Design review: a minibinder against aminoglycoside adenylyltransferase

This site on aminoglycoside adenylyltransferase mixes tryptophans, prolines and aliphatic side chains with arginines and acids, many of them on loops. The chemical problem is to cover the greasy surface without leaving the polar groups among it cut off from water and unpaired.

Target sequence: MTVSSDADKQLALIVEVQDLARELGIEVWLRGGWAMDFYLGRVTREHVDVDWFAWAEDAPALTVAFAARGFVRLARAPAEQQLDYTTGDVELGFAFLARDPEGHVIVAGGPWAGARWPDGMLDTPPGKLAGVSCPIISPEAQIEIKLMTPVWRPHRPRRPKDAEDIERLREGLAR

Starting binder, 79 residues: EDYEVTDDQLERFKWSIEKSYELGSPRYKVYQKYMKENGIEDIEDLTDEDYAKILQRVLKDGSSGEDYDDSDDEWDFDN

Computed backbone of the complex, before any changes:
């Protein structure tokens, strides 16, 4: 019997997005809490949404594909920076990447275009969870991004789950 | 407990603070206490050493309050 939980729905969505990306010939990487769980190989806590990185050049294909599948767009950010969707049950989002002339991975659009992501963020093996393999951002990048949240969002303090996630990731790296 | 700042992190932090200043973003206020303490009136007068000290302080002193937003998205630009 399948237990109805947000985690099961989110994992199914992760598989669906990977299948779509394969069909379209595009690259996607998990980020946020699911990237951590895929790195660690277990579901460590509840997650609110499923977050991704994708190349900015693939945004039009993603937009067409999600519209065709009946996903509802959430207009929360400039489209060149991020695309957010809901199925009604689960939310997902794509933050868009580009490369600068030196090859660094950067924020592709919006007022923060050009901001560099941590070195080596995309240079890690896929994560694995529940028999599913999925590209993820590196555990080192995950830690740095969580550490830097108070710098980027001074009105949103580092959350207790961020500190817990950093600890989990550090333990995983020490294995 | 102590967070070691790498050259790459420092370079990205400097870029981000300068960008925040250009945009008038609330984030550019992260360093204002440091500037007051050291008599620095213009952000353009901050040295690499100043930026390293600010970044170290922020990473050690980061806010610990709770937020109602349960999103796992660490990248949330409100601008």
């Amino acid at each position: 019997m399948t237990v109805s939980s947000d985690a099961d729905k989110q994992l199914a969505l992760i598989v669906e997005v990977q299948d779509l990306a394969r069909e379209l010939g595009i690259e996607v990487w998990l980020r946020g809490g699911w990237a951590m769980d895929f790195y660690l190989g277990r579901v460590t806590r509840e997650h609110v949404d499923v977050d991704w990185f994708a190349w900015a050049e693939d945004a039009p294909a993603l937009t067409v594909a999600f519209a065709a599948r009946g996903f509802v767009r959430l207009a929360r950010a400039p489209a060149e920076q991020q695309l957010d969707y809901t199925t009604g049950d689960v939310e997902l989002g794509f933050a868009f990447l580009a490369r600068d002339p030196e090859g660094h991975v950067i924020v592709a659009g919006g007022p923060w275009a050009g901001a560099r992501w941590p070195d080596g963020m995309l240079d890690t093996p896929p994560g694995k969870l529940a028999g599913v393999s999925c590209p993820i951002i590196s555990p080192e990048a995950q830690i740095e991004i969580k550490l830097m949240t108070p710098v980027w969002r001074p009105h949103r303090p580092r959350r207790p789950k961020d500190a817990e996630d950093i600890e989990r990731l550090r333990e995983g790296l020490a294995r | 407990e102590d967070y070691e700042v790498t050259d790459d992190q420092l370079e990205r932090f400097k870029w981000s603070i300068e960008k925040s200043y250009e945009l008038g973003s609330p984030r550019y206020k992260v360093y204002q206490k440091y500037m007051k303490e050291n008599g620095i009136e213009d952000i353009e007068d901050l040295t690499d050493e100043d930026y390293a000290k600010i970044l170290q302080r922020v990473l050690k002193d980061g806010s610990s309050g709770e937020d109602y937003d349960d999103s796992d998205d660490e990248w949330d630009f409100d601008n």

All structures and outcomes here are computed predictions, and none has been confirmed by experiment. Each variant is made from the best design so far, called the reference, and compared with it. Edited residues belong to the binder, and their partners are marked as the target's.

Variant 1. The edits are D2→N, at a loop position with no lasting target contact, and E11→L in helix 1, where the glutamate forms a salt bridge with target R116. Predicted verdict: a gain. L11 only grazes that arginine, but the binder shifts, bringing its W15 against target W112 and its V58 against target P150. The new seating may explain the benefit, though neither edit is isolated. Both carry forward.

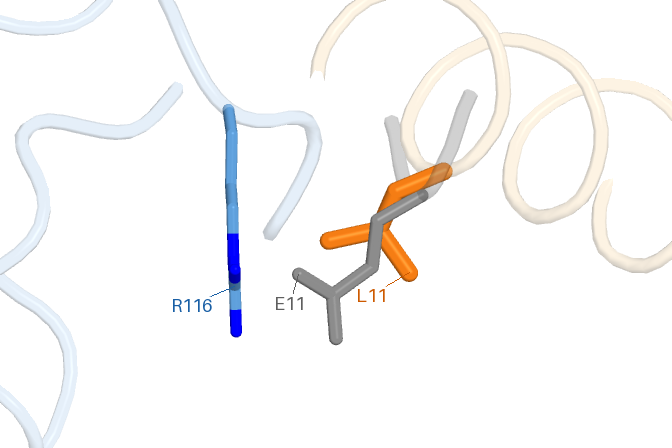
E11→L beside target R116, with the old side chain gray, the new one orange and the target's residues blue. These views use one predicted model apiece and draw its polar contacts as dashes; the text counts only contacts that most of the models share.

Variant 2. Y31→F in helix 2 joins the loop edits G62→R, D76→E and F77→L. Y31 brushes target V151, G62 shares a backbone hydrogen bond with target R158, D76 pairs with target R153, and F77 lies among target V107, W112, A115 and W117. Compared with the reference, these edits produce far looser predicted binding. The binder cannot be placed reliably, so contacts offer no explanation.

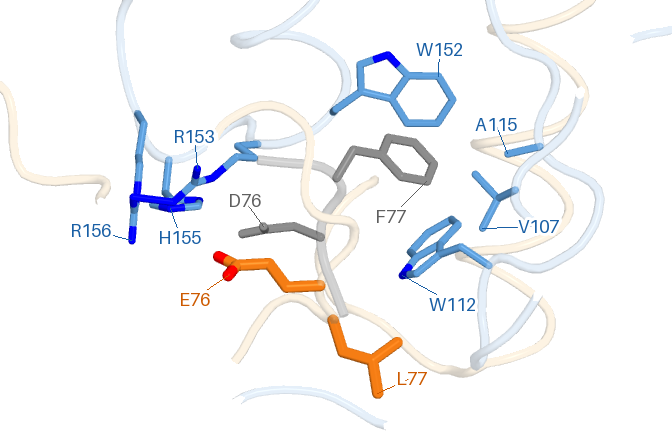
F77→L and D76→E, overlaid on the earlier pose, near target V107, W112, A115 and R153.

Variant 3. R12→L and K19→S in helix 1 come with F77→M and N79→H in the tail. R12 forms a salt bridge with target E144 and a hydrogen bond to the backbone of target R116. K19 and F77 both touch target W112, while N79 has no regular partner. For this variant, we'd expect binding to be much weaker than the reference's. No trustworthy pose emerges. Losing R12's polar links is a plausible cause, but it cannot be separated from the other changes.

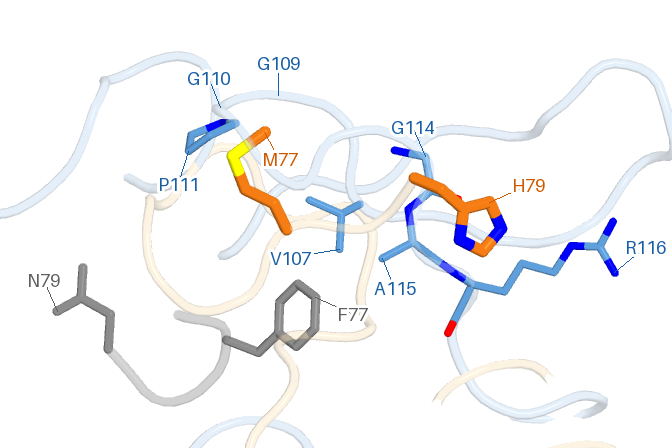
F77→M and N79→H, overlaid on the earlier pose, near target V107, P111, A115 and R116.

Variant 4. L11→E replaces the leucine that skims target R116, and V58→I changes a helix 3 residue resting on target P150 and V151. Scored together, they give a predicted gain. E11 recovers its salt bridge, and I58 covers the same patch as the valine with an extra carbon. Either charge pairing or fuller packing could be responsible, and the leucine from variant 1 appears dispensable. Both edits are kept.

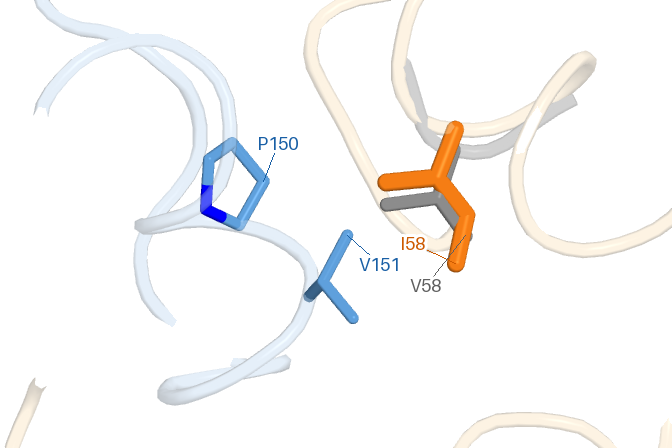
V58→I beside target P150 and V151.

Variant 5. S16→H alters a small helix 1 residue lying against target W152. Compared with the reference, this edit produces tighter modelled binding. H16 reaches both target W112 and W152 and hydrogen-bonds to the latter's backbone. The pose adjusts, and binder Y31 gains hydrogen bonds to the backbone of target V151 and W152. A polar ring probably suits this spot because it can cover tryptophan surface while satisfying a backbone group. H16 stays.

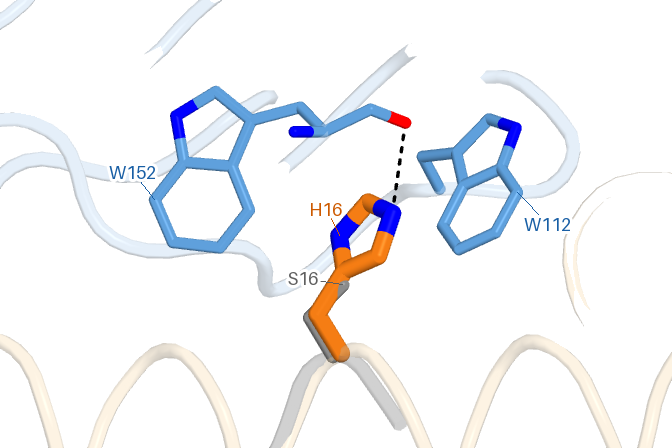
S16→H beside target W112 and W152.

Variant 6. W15→F in helix 1 and L55→I in helix 3 accompany the loop edits S63→G and E74→D. W15 touches target W112, G114 and A115, L55 touches target M148 and V151, S63 meets target P157, and E74 has no steady partner. We'd expect this variant to bind more strongly than the reference. F15 retains target G114 and A115, I55 retains target V151, and G63 and D74 make only glancing contact. Binder R12 regains target P118, but the contacts do not clearly explain the improvement. All four edits enter the reference.

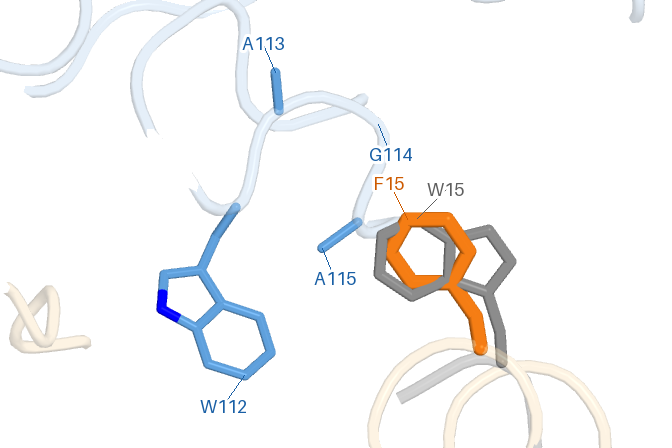
W15→F beside target W112, A113, G114 and A115.

Variant 7. The edits are D8→S in helix 1, R27→K in helix 2, and D70→E and W75→F in the tail. D8 sits near the like-charged target D119, and D70 is unengaged. R27 lies along target W112, P154 and H155 and bonds to the backbone of target W152, while W75 touches target Q81, V107 and W112. Computed verdict: a large loss. The binder shifts, S8 hydrogen-bonds to target D119, and F75 moves to target W117, I145 and W152. K27 gives up target W112 and the backbone bond, which may outweigh any relief of charge repulsion.

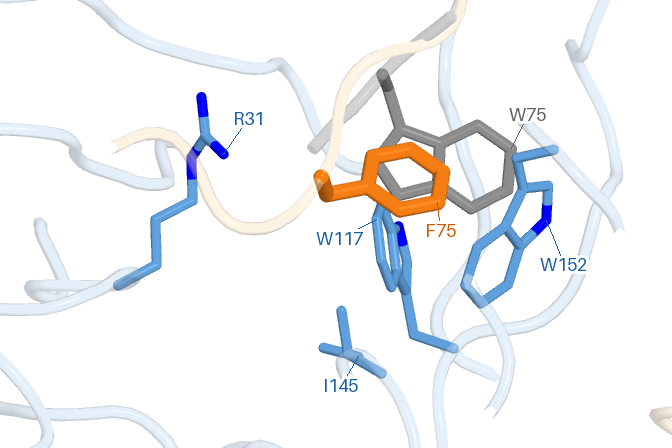
W75→F, with the old binder overlaid on the new pose, near target R31, W117, I145 and W152.

Variant 8. W75→F is paired with N79→S, also in the tail. W75 rests against target Q81, V107 and W112, and N79 skims target R31 and D51. Compared with the reference, the pair produces roughly equivalent predicted binding. F75 keeps only target W112, and S79 stays marginal, suggesting that the larger ring's extra reach matters little. The reference is unchanged.

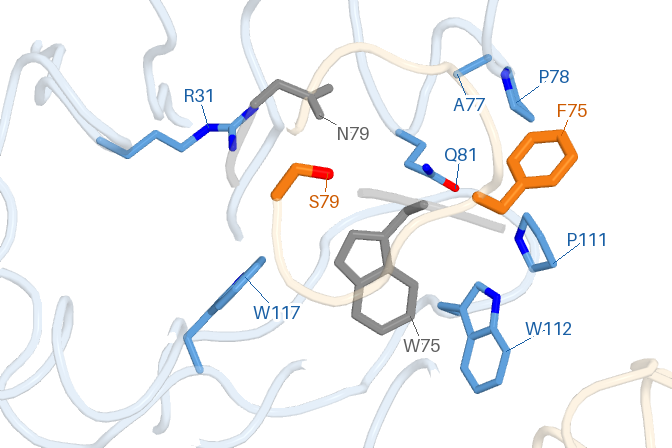
W75→F and N79→S near target R31, Q81, W112 and W117.

Variant 9. R27→K is made alone, replacing the arginine that spans target W112, P154 and H155 and bonds to the backbone of target W152. For this variant, we'd expect far weaker binding than the reference's. K27 holds only target P154, and binder V30 loses target H155. Since the charge is unchanged, the likely difference is arginine's flat guanidinium group, which can lie against rings while donating hydrogen bonds.

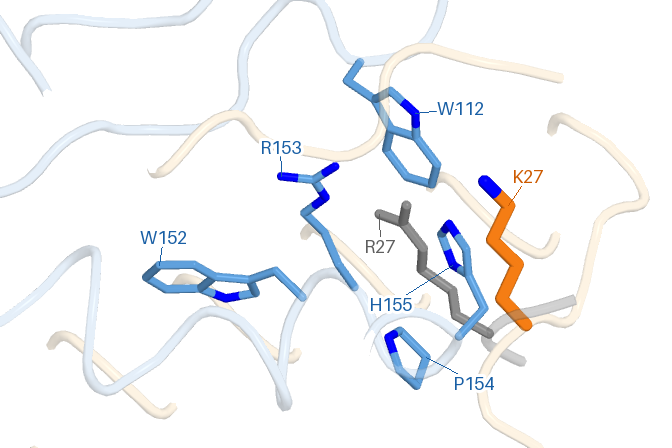
R27→K beside target W112, W152, P154 and H155.

Variant 10. H16→Y and K19→E in helix 1 join L59→Y in helix 3 and G63→A in the following loop. H16 contacts target W112 and W152, K19 leans on target W112, L59 covers target L147, M148 and V151, and G63 grazes target P154. Scored as a set, they give a large predicted loss. The resulting pose is too uncertain to interpret. The bulkier tyrosines might crowd the interface, but that is conjecture.

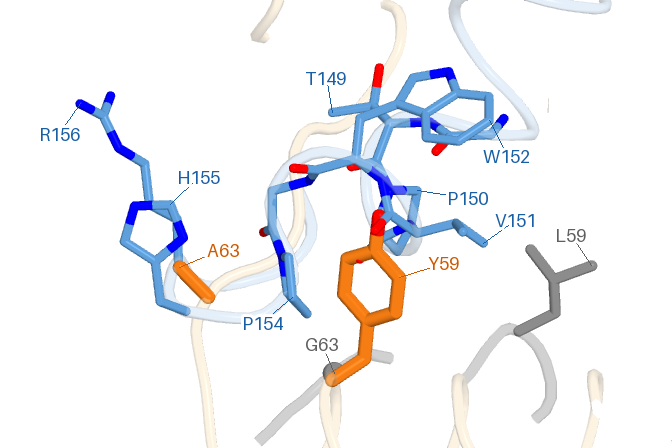
L59→Y and G63→A, overlaid on the earlier pose, near target M148, V151 and P154.

Variant 11. Y3→I changes a loop residue touching target L147, and R27→K again replaces the arginine beside target W112, W152, P154 and H155. Relative to the reference, these edits produce much looser computed binding. I3 has no lasting contact. K27 keeps the bond to the backbone of target W152 this time, although binder Y31 loses its own. Every K27 variant lacks that residue's contact with target W112, which suggests that the hydrogen bond alone is insufficient. The share due to I3 is unknown.

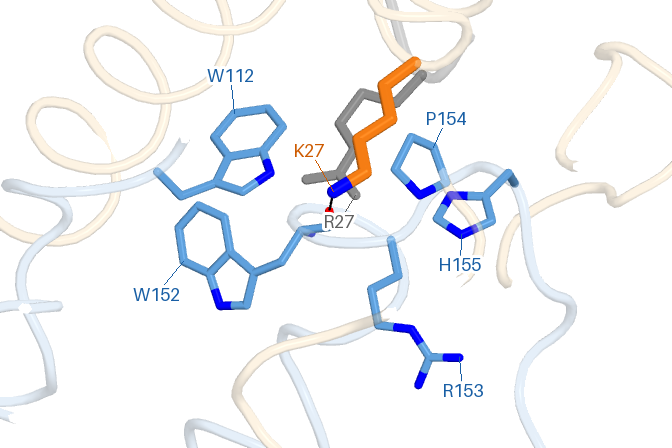
R27→K with target W112, W152, R153, P154 and H155.

Variant 12. Y51→A trims a helix 3 residue with no regular target partner, and W75→F changes the ring against target Q81, V107 and W112. We'd expect binding to be far weaker than the reference's. F75 settles on target V107 and W117 as the binder shifts, and binder R12 parts from target W152. Because variant 8 tolerates F75, suspicion falls on A51. The tyrosine may support the binder's own fold, though the interface contacts cannot establish that.

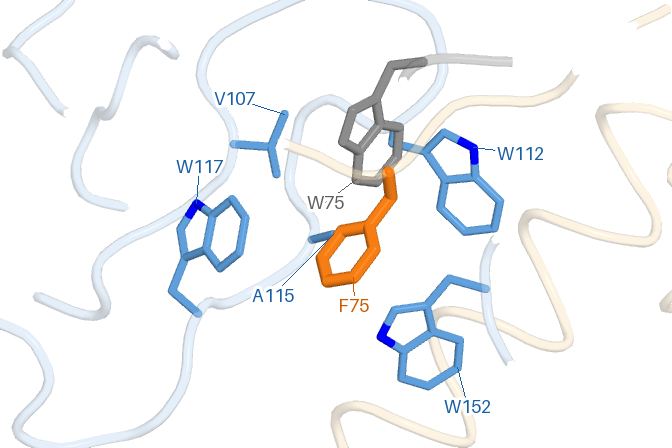
W75→F, with the old binder overlaid on the new pose, near target V107, W112 and W117.

Variant 13. F15→L replaces the helix 1 ring lying over target G114 and A115. Predicted verdict: a large loss. L15 makes no sustained contact, and binder R12 leaves target W152 and picks up a salt bridge with target D119. Glycine and alanine offer a shallow surface that a broad ring, whether phenylalanine or tryptophan, probably covers better than a shorter, branched chain.

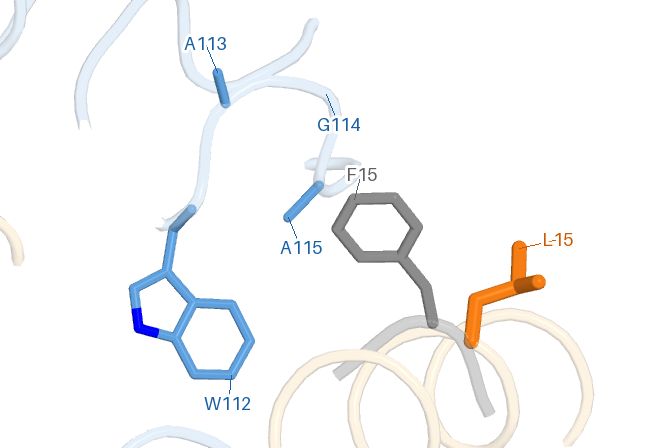
F15→L beside target W112, A113, G114 and A115.

Variant 14. N79→S alone changes the binder's last residue, which lightly touches target R31 and D51. Compared with the reference, it produces about the same modelled binding. S79 has no steady partner, so this position seems to matter little, which also supports reading W75→F in variant 8 as neutral. The edit is not kept.

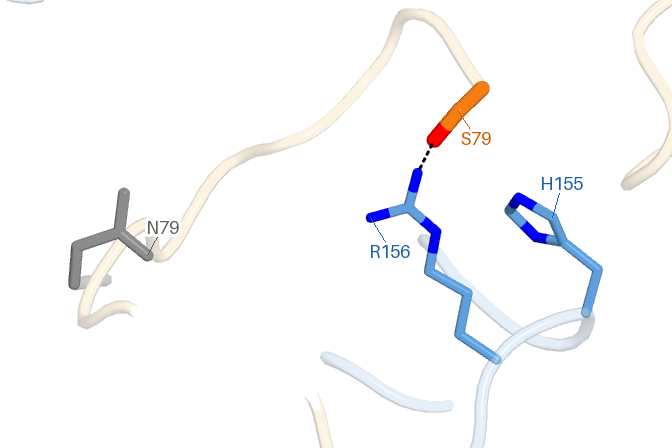
N79→S, with the old binder overlaid on the new pose, near target H155 and R156.

Variant 15. D8→N and F13→Q in helix 1 join Y68→E and F77→L in the tail. D8 neighbours target D119, F13 covers target V151 and W152, Y68 is unengaged, and F77 touches target W117 and W152. For this variant, we'd expect much weaker binding than the reference's. N8 hydrogen-bonds to target D119, and Q13 to target E144 and W152, but Q13 loses target V151 and L77 loses target W117. The new polar bonds may not repay the lost aromatic surface, though no edit is isolated.

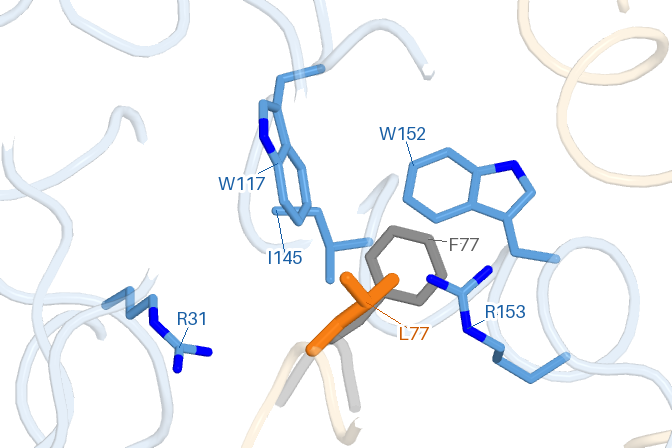
F77→L near target W117, I145, W152 and R153.

Variant 16. Q9→M replaces a helix 1 glutamine that hydrogen-bonds to target E144 and lies against target M148. Scored alone, it gives a large predicted loss. M9 keeps only target M148, and binder R12 and F13 both lose target W152. Methionine cannot donate the hydrogen bond, which probably helps hold this stretch of helix in register.

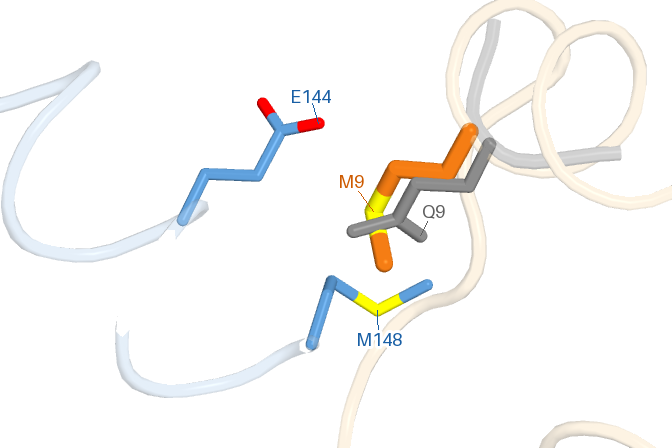
Q9→M beside target E144 and M148.

The best design overall is variant 6, which is predicted to bind far better than the start and has a confidently modelled interface. It carries D2→N, W15→F, S16→H, L55→I, V58→I, S63→G and E74→D.

Final sequence: ENYEVTDDQLERFKFHIEKSYELGSPRYKVYQKYMKENGIEDIEDLTDEDYAKIIQRILKDGGSGEDYDDSDDDWDFDN

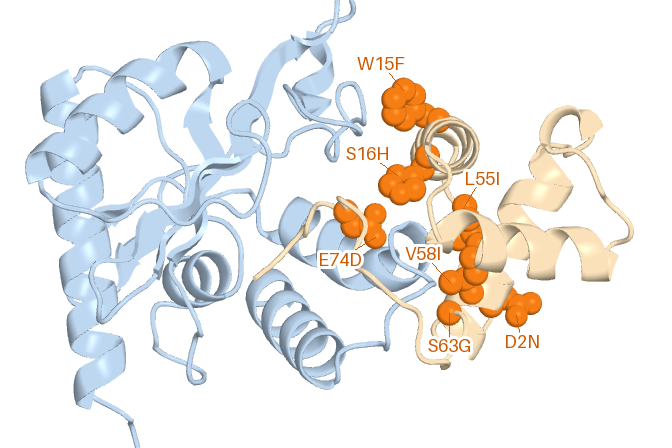
The whole final complex, with the target pale blue, the binder pale orange and side chains that differ from the start as orange spheres.

The predictions favor a binder that surrounds target W112 and W152 with flat side chains able to form hydrogen bonds. Single edits support histidine at binder position 16 and arginine at 27 for that role. They also support an aromatic ring at 15 over target G114 and A115, and glutamine at 9 facing target E144.

With less direct evidence, the predictions favor arginine at binder position 12, linking target E144 to the backbone of target R116, and aromatic residues at 13 and 77. Binder Y31 supplies further bonds to the target backbone, while binder I55, I58 and L59 give aliphatic cover to the patch around target V151.

The changes to avoid are lysine at binder position 27, leucine at 15 and methionine at 9, however conservative they look. Shrinking binder Y51 is also suspect, even though it makes no steady target contact. Phenylalanine at 75 and serine at 79 appear tolerated but bring no predicted benefit.